Student: The target is a DUF4258 domain-containing protein from Sporolactobacillus: MCNFNKDDFVEFMQQGFGIIIDRSLVGEESIILYKDELDDKLISKQQKSKLPDRIIVHIFSYNEKSEWLAGILCDENTNVPLVLICIKDGNQIVEKPISP

The starting nanobody is: QVQLVESGGGLVQAGGSLRLSCAASGRTISSFHMGWFRQAPGKEREIVGAISRDDTDTYYADSVRGRVTISRDYAQNTVYLQMNSLKPEDTAVYYCAAIISFFSKPSLDEGRYNYWGQGTQVTVSS

Structure prediction before any mutation:
């Protein structure tokens, strides 16, 4: 399980965008992907090249006034979060490495 | 929970048209790469067409190219398959399916589709 929980998501949204999150409205899901299965429109080649072959994508959704998605790309074996991708209304607005 | 429900199947004469609907619930269709598949009796299930979540990539199988169109109605959260110039060979159970991970690339591989409808029968008589 990815080491980036709902509290981390709430903090990210509050600190990054000043949004107060209603935790009862936060959706949460995970999928496992090979990195070649990631949408190339959502991640830079530089960040993608650093990923392990298989990853967990841990996804938070929050739909108040805007549609928010945060995808945390995590090492499947260690559960370490590697990259955070934030999408607002279908547009990527953040691509942030978490572990240098 | 995401659910997909097909409708609009039925009996139609060759040369006719039908519009299939795939009503989605649980999540907006703007998050889905969508595919339409069909399975004729005694045959393997095959892709009919696919459309990416942002509508920028479309695919139609050669057997239906020029005769089908996939479209979306965001207000009704529904995806359509318009089929024209129907042939007896188009007789099959038709399924809609979705790849709902926003982070996945689109695919024509049915094994990548996470959610499936129950299917709707289309029968084309000569």
């Amino acid at each position: 399980m990815c080491n980036f929980n709902k509290d981390d998501f709430v903090e990210f949204m509050q600190q990054g965008f000043g949004i107060i999150i209603d935790r009862s409205l936060v959706g949460e899901e995970s999928i496992i992907l090979y990195k070649d299965e990631l949408d190339d429109k959502l991640i830079s080649k530089q960040q993608k090249s650093k990923l392990p072959d298989r990853i967990i994508v841990h996804i938070f959704s929050y739909n108040e006034k805007s549609e928010w998605l945060a995808g945390i790309l995590c090492d499947e074996n260690t559960n370490v979060p590697l990259v955070l991708i934030c999408i607002k209304d279908g547009n990527q607005i953040v691509e942030k490495p978490i572990s240098p | 929970q995401v659910q997909l429900v097909e409708s609009g199947g039925g009996l139609v004469q060759a040369g006719g048209s039908l519009r299939l609907s795939c009503a989605a619930s649980g999540r907006t269709i703007s998050s889905f790469h969508m595919g339409w598949f069909r399975q004729a009796p005694g045959k393997e299930r095959e892709i009919v067409g696919a459309i990416s979540r942002d509508d920028t990539d479309t695919y139609y199988a050669d057997s239906v190219r020029g005769r089908v169109t996939i479209s979306r109605d965001y207000a009704q959260n529904t995806v359509y398959l318009q089929m024209n110039s129907l042939k007896p060979e188009d007789t099959a159970v038709y399924y809609c399916a979705a790849i709902i991970s926003f982070f996945s690339k689109p695919s024509l591989d049915e094994g990548r589709y996470n959610y499936w409808g129950q299917g709707t029968q289309v029968t084309v008589s000569s």

Where do they meet?

Tutor: At hydrophobic target strands carrying Val57, Ile59, Leu69, Ile85 and Ile87, beside an acidic stretch from Asp36 to Asp40, followed by Lys41 and Leu42. Numbering is sequential along each chain, not by an antibody scheme, and every mutation is in the binder. All structures and binding effects here are computed, not measured.

Student: What about Phe103Arg+Arg112Asp, in CDR3?

Tutor: Phe103 lies against target Leu42, Val57, Ile59, Gly71, Ile85 and Ile87, and Arg112 pairs with target Glu37. Predicted binding is about unchanged, so the start remains the current lead. The binder repositions, and Arg103 takes over the Glu37 salt bridge, perhaps offsetting the lost packing.

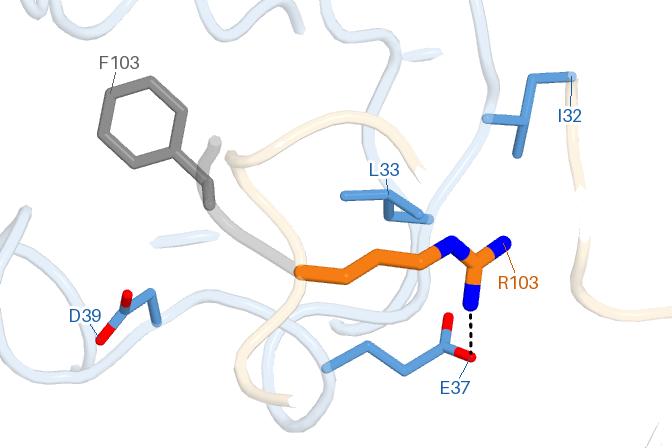
Phe103Arg near target Leu33, Glu37 and Asp39, with the old binder overlaid on the new pose (old side chain gray, new orange, target blue). Only one of the repeated predictions is pictured each time, with dashes for its possible hydrogen bonds; a bond that most other predictions lack is treated as absent in the text.

Student: And Arg53Ile+Arg112Lys?

Tutor: These arginines form salt bridges with target Asp39 and Glu37, respectively. The variant is less likely to bind, by the model. No reliable pose emerges, so blaming the lost charge at 53 is only a guess.

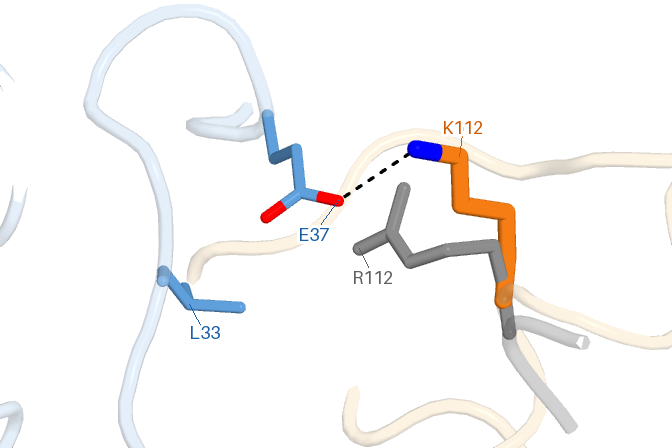
Arg112Lys beside target Leu33 and Glu37.

Student: How does Arg27Lys+Asp54Trp+Ser101Glu+Arg112Asn fare?

Tutor: Arg27, Asp54 and Arg112 pair with target Glu29, Lys41 and Glu37, while Ser101 grazes target Ile31 and Ile59. Predicted binding stays roughly level, and the lead stands. In a shifted pose those salt bridges vanish, but Trp54 rests on target Asp39, Lys41, Leu42 and Ile93, which may compensate.

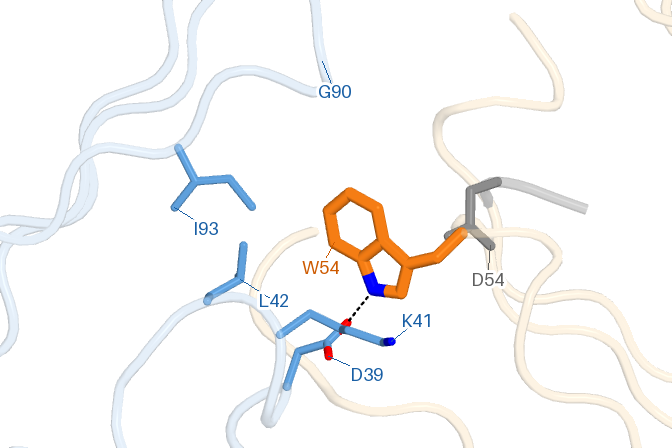
Asp54Trp among target Asp39, Lys41, Leu42 and Ile93.

Student: What happens with Ile100Lys+Phe102Pro+Ser104Ala+Leu108Ile?

Tutor: In this CDR3 group, Phe102 covers target Leu42, Leu69, Ile87 and Gly90. Ile100 and Ser104 only brush the target, and Leu108 has no stable contact. The set is predicted to boost binding and becomes the current lead. Lys100 bonds to the backbone of target Ile32 and pairs with Glu37, Ala104 meets target Leu33, and Pro102 keeps only Leu69. A positive charge plausibly suits this acidic edge, though no mutation is isolated.

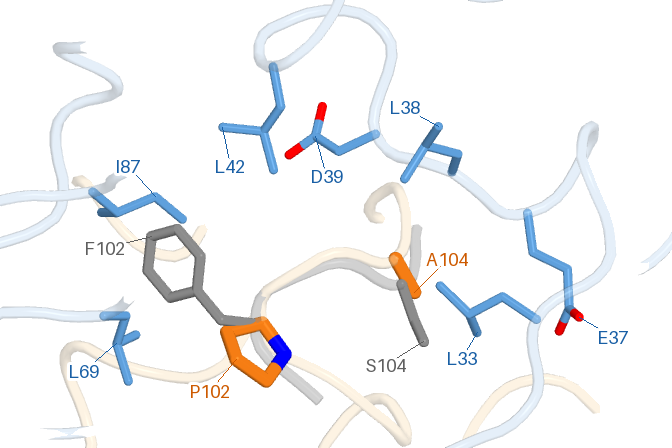
Phe102Pro and Ser104Ala near target Leu33, Leu42, Leu69 and Ile87.

Student: From there, His33Asn+Pro102Ser+Pro106Tyr+Asn114Asp?

Tutor: Binder His33 hydrogen-bonds to target Asp39, which Pro106 skims. Pro102 sits on target Leu69, and Asn114 has no steady partner. By the model, this variant is less likely to bind. Asn33 drops the hydrogen bond and Ser102 hardly reaches Leu69; losing proline may also loosen the loop.

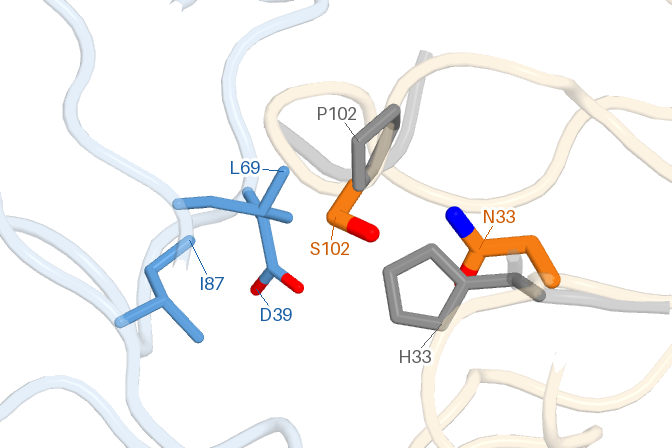
Pro102Ser and His33Asn near target Asp39, Leu69 and Ile87.

Student: What of Pro106Phe+Gly111Asp?

Tutor: Apart from Pro106 skimming target Asp39, neither engages the target. The pair is predicted to boost binding and carries forward into the current lead. Neither new residue makes a lasting contact. Binder Ser31 gains a backbone hydrogen bond to target Glu67, but other contacts fade, so the gain is unexplained.

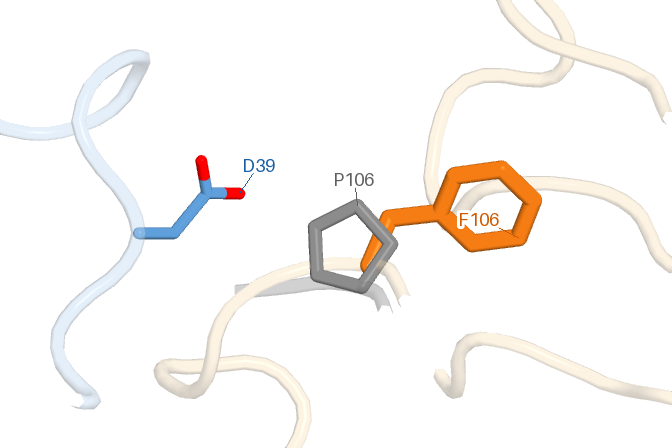
Pro106Phe beside target Asp39.

Student: And Arg27Ser+Phe103Tyr?

Tutor: Arg27, in CDR1, pairs with target Glu29. Phe103 fills the hydrophobic pocket, its backbone bonded to that of target Asp39. This variant is more likely to bind, by the model, and becomes the current lead. Tyr103 keeps the packing and adds hydrogen bonds to the backbone of target Gly71 and Ile85, so its hydroxyl seems well placed. Ser27 gives up the salt bridge, while binder Thr28 reaches target Ser61 and binder Ile29 settles on Ile59 and Leu69. Either mutation could contribute.

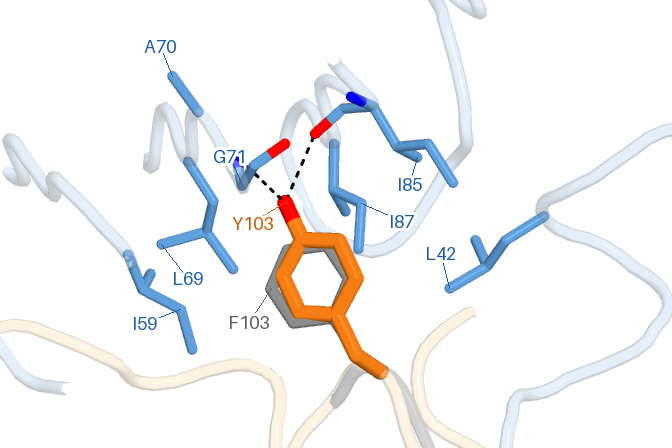
Phe103Tyr among target Leu42, Ile59, Gly71, Ile85 and Ile87.

Student: What does Tyr103Asn+Arg112Tyr do?

Tutor: It replaces the pocket ring and the arginine paired with target Glu37. Binding is predicted to diminish sharply. Asn103 keeps the Asp39 backbone bond but packs only against target Leu42 and Val57, and Tyr112 scarcely meets Glu37. An underfilled pocket is a likely contributor.

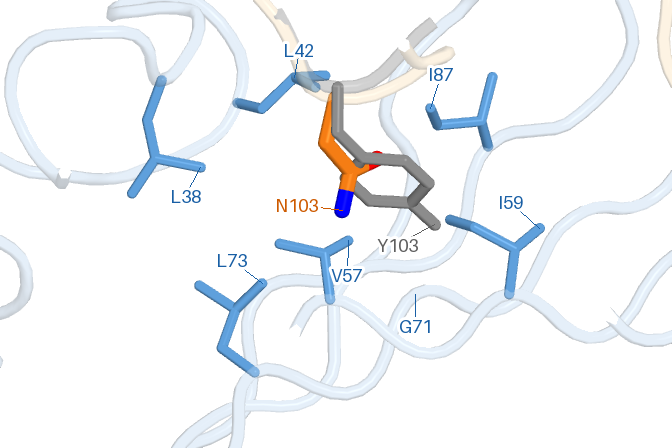
Tyr103Asn among target Leu42, Val57, Ile59 and Ile87.

Student: How about Ser27Gly+Asp54Lys?

Tutor: Ser27 grazes target Glu29, while Asp54, in CDR2, pairs with target Lys41 and touches Gly90. The model makes this variant less likely to bind. Lys54 keeps Gly90 but cannot pair with another lysine, and binder Thr28 and Ile29 lose their recent contacts. Charge reversal or a more flexible CDR1 could be responsible.

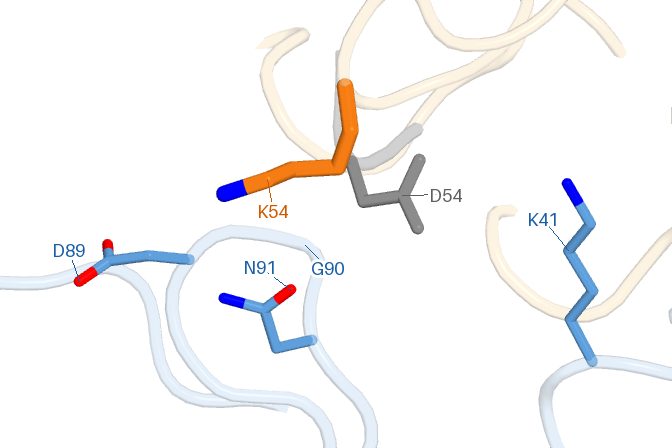
Asp54Lys near target Lys41, Asp89 and Gly90.

Student: And Ile29Val+His33Asp+Thr56Ser+Tyr103Thr?

Tutor: Binder Ile29 lies on target Ile59 and Leu69, His33 brushes target Asp39, Thr56 bonds to target Lys41, and Tyr103 fills the pocket. The variant is far less likely to bind, by the model. With no dependable pose, I can only suspect that threonine is too small for the pocket, or that Asp33 repels Asp39.

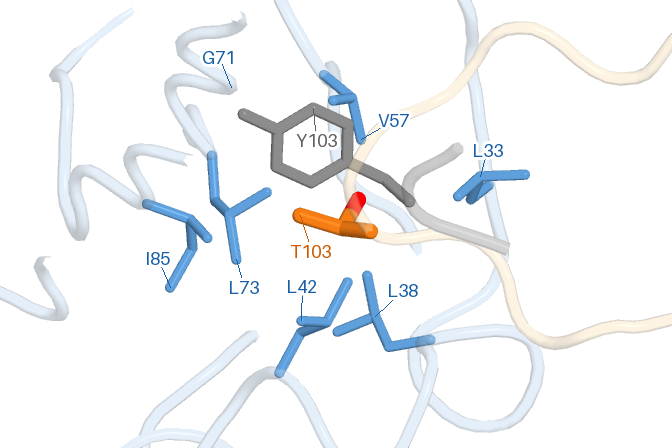
Tyr103Thr near target Leu42, Val57, Gly71 and Ile85.

Student: What about Arg53Leu+Asp54Ser+Lys100Leu+Tyr103Asp?

Tutor: Besides the pocket tyrosine, these residues supply salt bridges to target Asp39, Lys41 and Glu37. The changes are predicted to diminish binding greatly. The pose is uncertain, but removing those charges while offering a carboxylate to a hydrophobic pocket is plausibly costly.

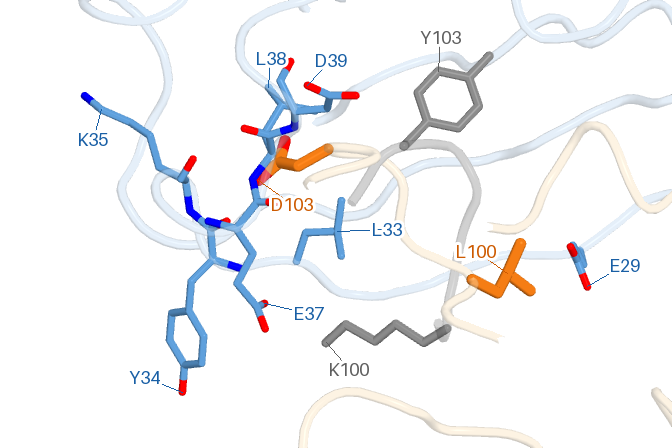
Tyr103Asp and Lys100Leu overlaid on the earlier pose, near target Leu33, Glu37 and Asp39.

Student: And the conservative Thr28Ser+Arg53Lys?

Tutor: Thr28 touches target Gly27 and bonds to Ser61 and Asn63. Arg53 pairs with target Asp39, lies along Leu42 and Ile87, and bonds to the Gly90 backbone. Binding is predicted to diminish. Lys53 retains only the salt bridge, suggesting that arginine offers more than charge. However, Ser28 also moves to target Glu67, and binder Ile29 loses its packing.

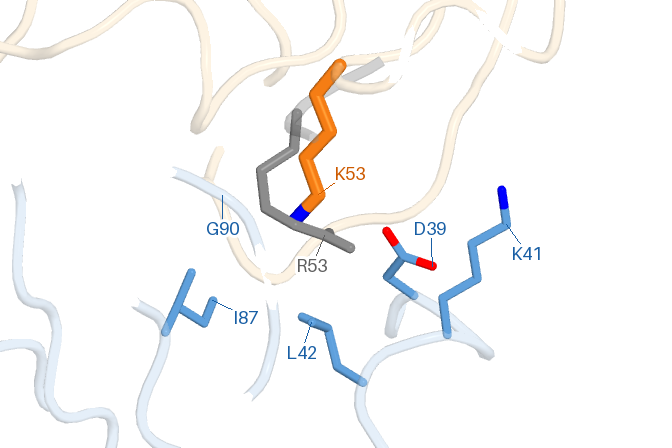
Arg53Lys among target Asp39, Leu42, Ile87 and Gly90.

Student: What happens with Tyr103Phe+Arg112Leu?

Tutor: Tyr103 bonds to the backbone of target Gly71 and Ile85, and Arg112 pairs with target Glu37. This variant is less likely to bind, by the model. Phe103 preserves the packing without those bonds, Leu112 merely leans on Glu37, and binder Ile29 lets go. That supports a role for the hydroxyl without isolating it.

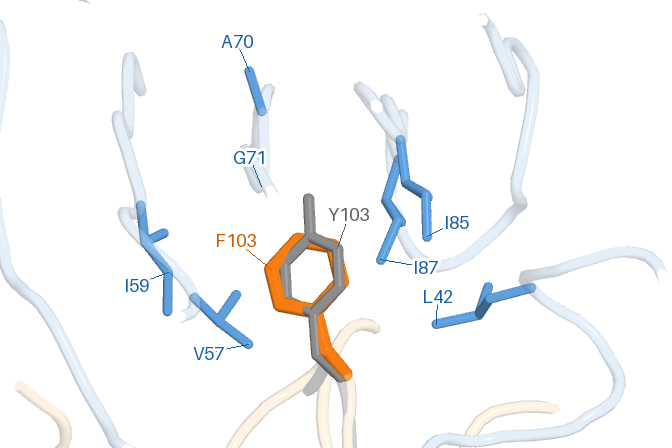
Tyr103Phe among target Val57, Gly71, Ile85 and Ile87.

Student: How does Ser27Ala+Thr28Lys+Phe32Ile+Ser101Ile do?

Tutor: Ser27 grazes target Glu29, Thr28 holds target Ser61 and Asn63, Phe32 has no steady contact, and Ser101 rests on target Ile31. These mutations are predicted to diminish binding severely. The pose moves, and Lys28 reaches target Lys65, Glu67 and Asp89. Its new Asp89 salt bridge apparently cannot make up for losses that include binder Ile29's packing.

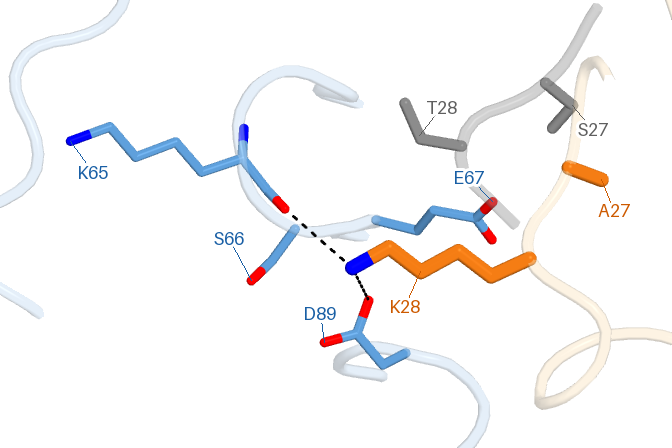
Thr28Lys and Ser27Ala near target Lys65, Glu67 and Asp89, with the old binder overlaid on the new pose.

Student: And Ser27Thr+Ser101Ala?

Tutor: These serines have only modest contacts, with target Glu29 and Ile31. By the model, the variant is much less likely to bind. Neither replacement holds the target, and binder Thr28 and Ile29 lose Ser61, Ile59 and Leu69. CDR1 may be displaced, though the contacts don't show why such small changes cost so much.

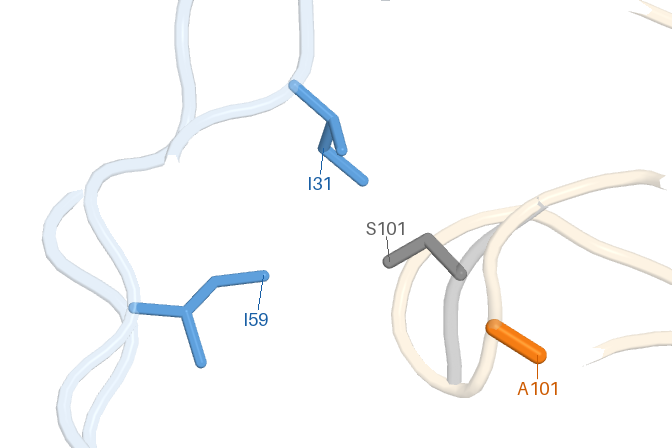
Ser101Ala near target Ile31 and Ile59.

Student: What about Thr28Tyr+Ser31Tyr?

Tutor: Thr28 bonds to target Ser61 and Asn63, and binder Ser31 to target Glu67. The pair is predicted to diminish binding steeply. Tyr28 lies on Asn63, and Tyr31 reaches Ser61, Asn63 and target Leu69, but binder Ile29 loses its packing and Ser30 its backbone bond to Glu67. The rings probably crowd a closely fitted loop.

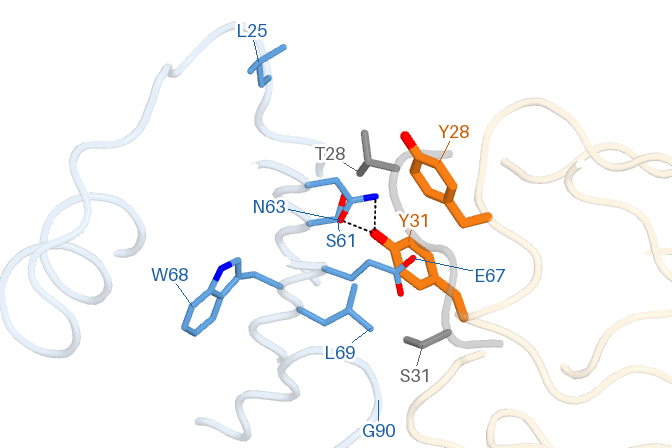
Ser31Tyr and Thr28Tyr near target Ser61, Asn63, Glu67 and Leu69.

Student: And Ser30Pro+Ser31Thr+Tyr103Phe+Lys105Leu?

Tutor: Both serines bond to target Glu67, Ser30 also to Asn63, and Tyr103 occupies the pocket. Lys105 pairs with target Asp40 and bonds to the Asp36 and Glu37 backbones. This variant is far less likely to bind, by the model. Thr31 keeps its bonds, but Pro30 makes none, Phe103 lacks the hydroxyl, and Leu105 loses Asp36 and Asp40. The polar losses probably add up.

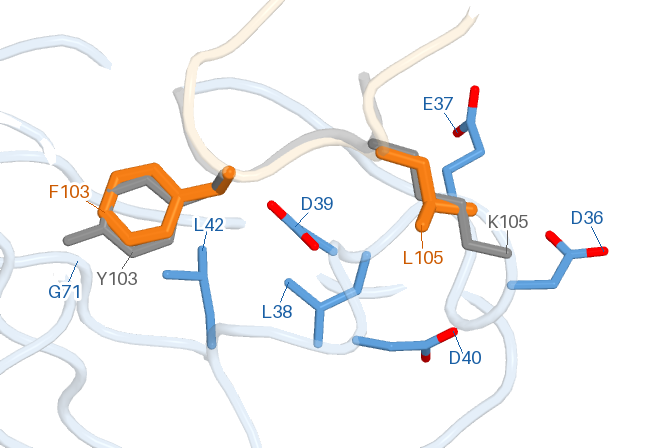
Tyr103Phe and Lys105Leu near target Asp36, Glu37, Asp40 and Gly71.

Student: Which design comes out best?

Tutor: The current lead, Arg27Ser+Ile100Lys+Phe102Pro+Phe103Tyr+Ser104Ala+Pro106Phe+Leu108Ile+Gly111Asp. It has a confidently modelled interface and, by the model, is far more likely to bind than the start: QVQLVESGGGLVQAGGSLRLSCAASGSTISSFHMGWFRQAPGKEREIVGAISRDDTDTYYADSVRGRVTISRDYAQNTVYLQMNSLKPEDTAVYYCAAIKSPYAKFSIDEDRYNYWGQGTQVTVSS

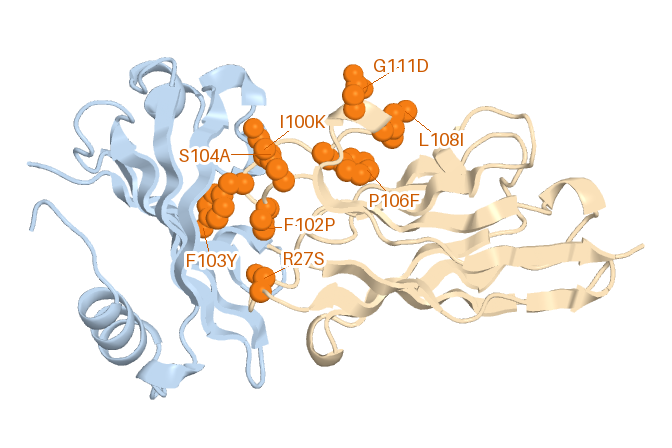
The whole final complex, with the target pale blue, the binder pale orange and side chains that differ from the start as orange spheres.

Student: So what does this target want from a binder?

Tutor: The predictions favor tyrosine at binder position 103, filling the hydrophobic pocket and bonding to the backbone of target Gly71 and Ile85. They favor positive side chains along the acidic stretch: Arg53 for target Asp39, Lys100 and Arg112 for Glu37, and Lys105 for Asp40. Binder Asp54 and Thr56 complement target Lys41. In CDR1, they favor Ser27, small hydroxyl residues at 28, 30 and 31 facing target Ser61, Asn63 and Glu67, and Ile29 packed on target Ile59 and Leu69.

They disfavor small polar residues at 103, lysine at 54, bulky residues at 28 and 31, and changes that pull binder Ile29 off the target. Every variant combines mutations, so these preferences remain inferences.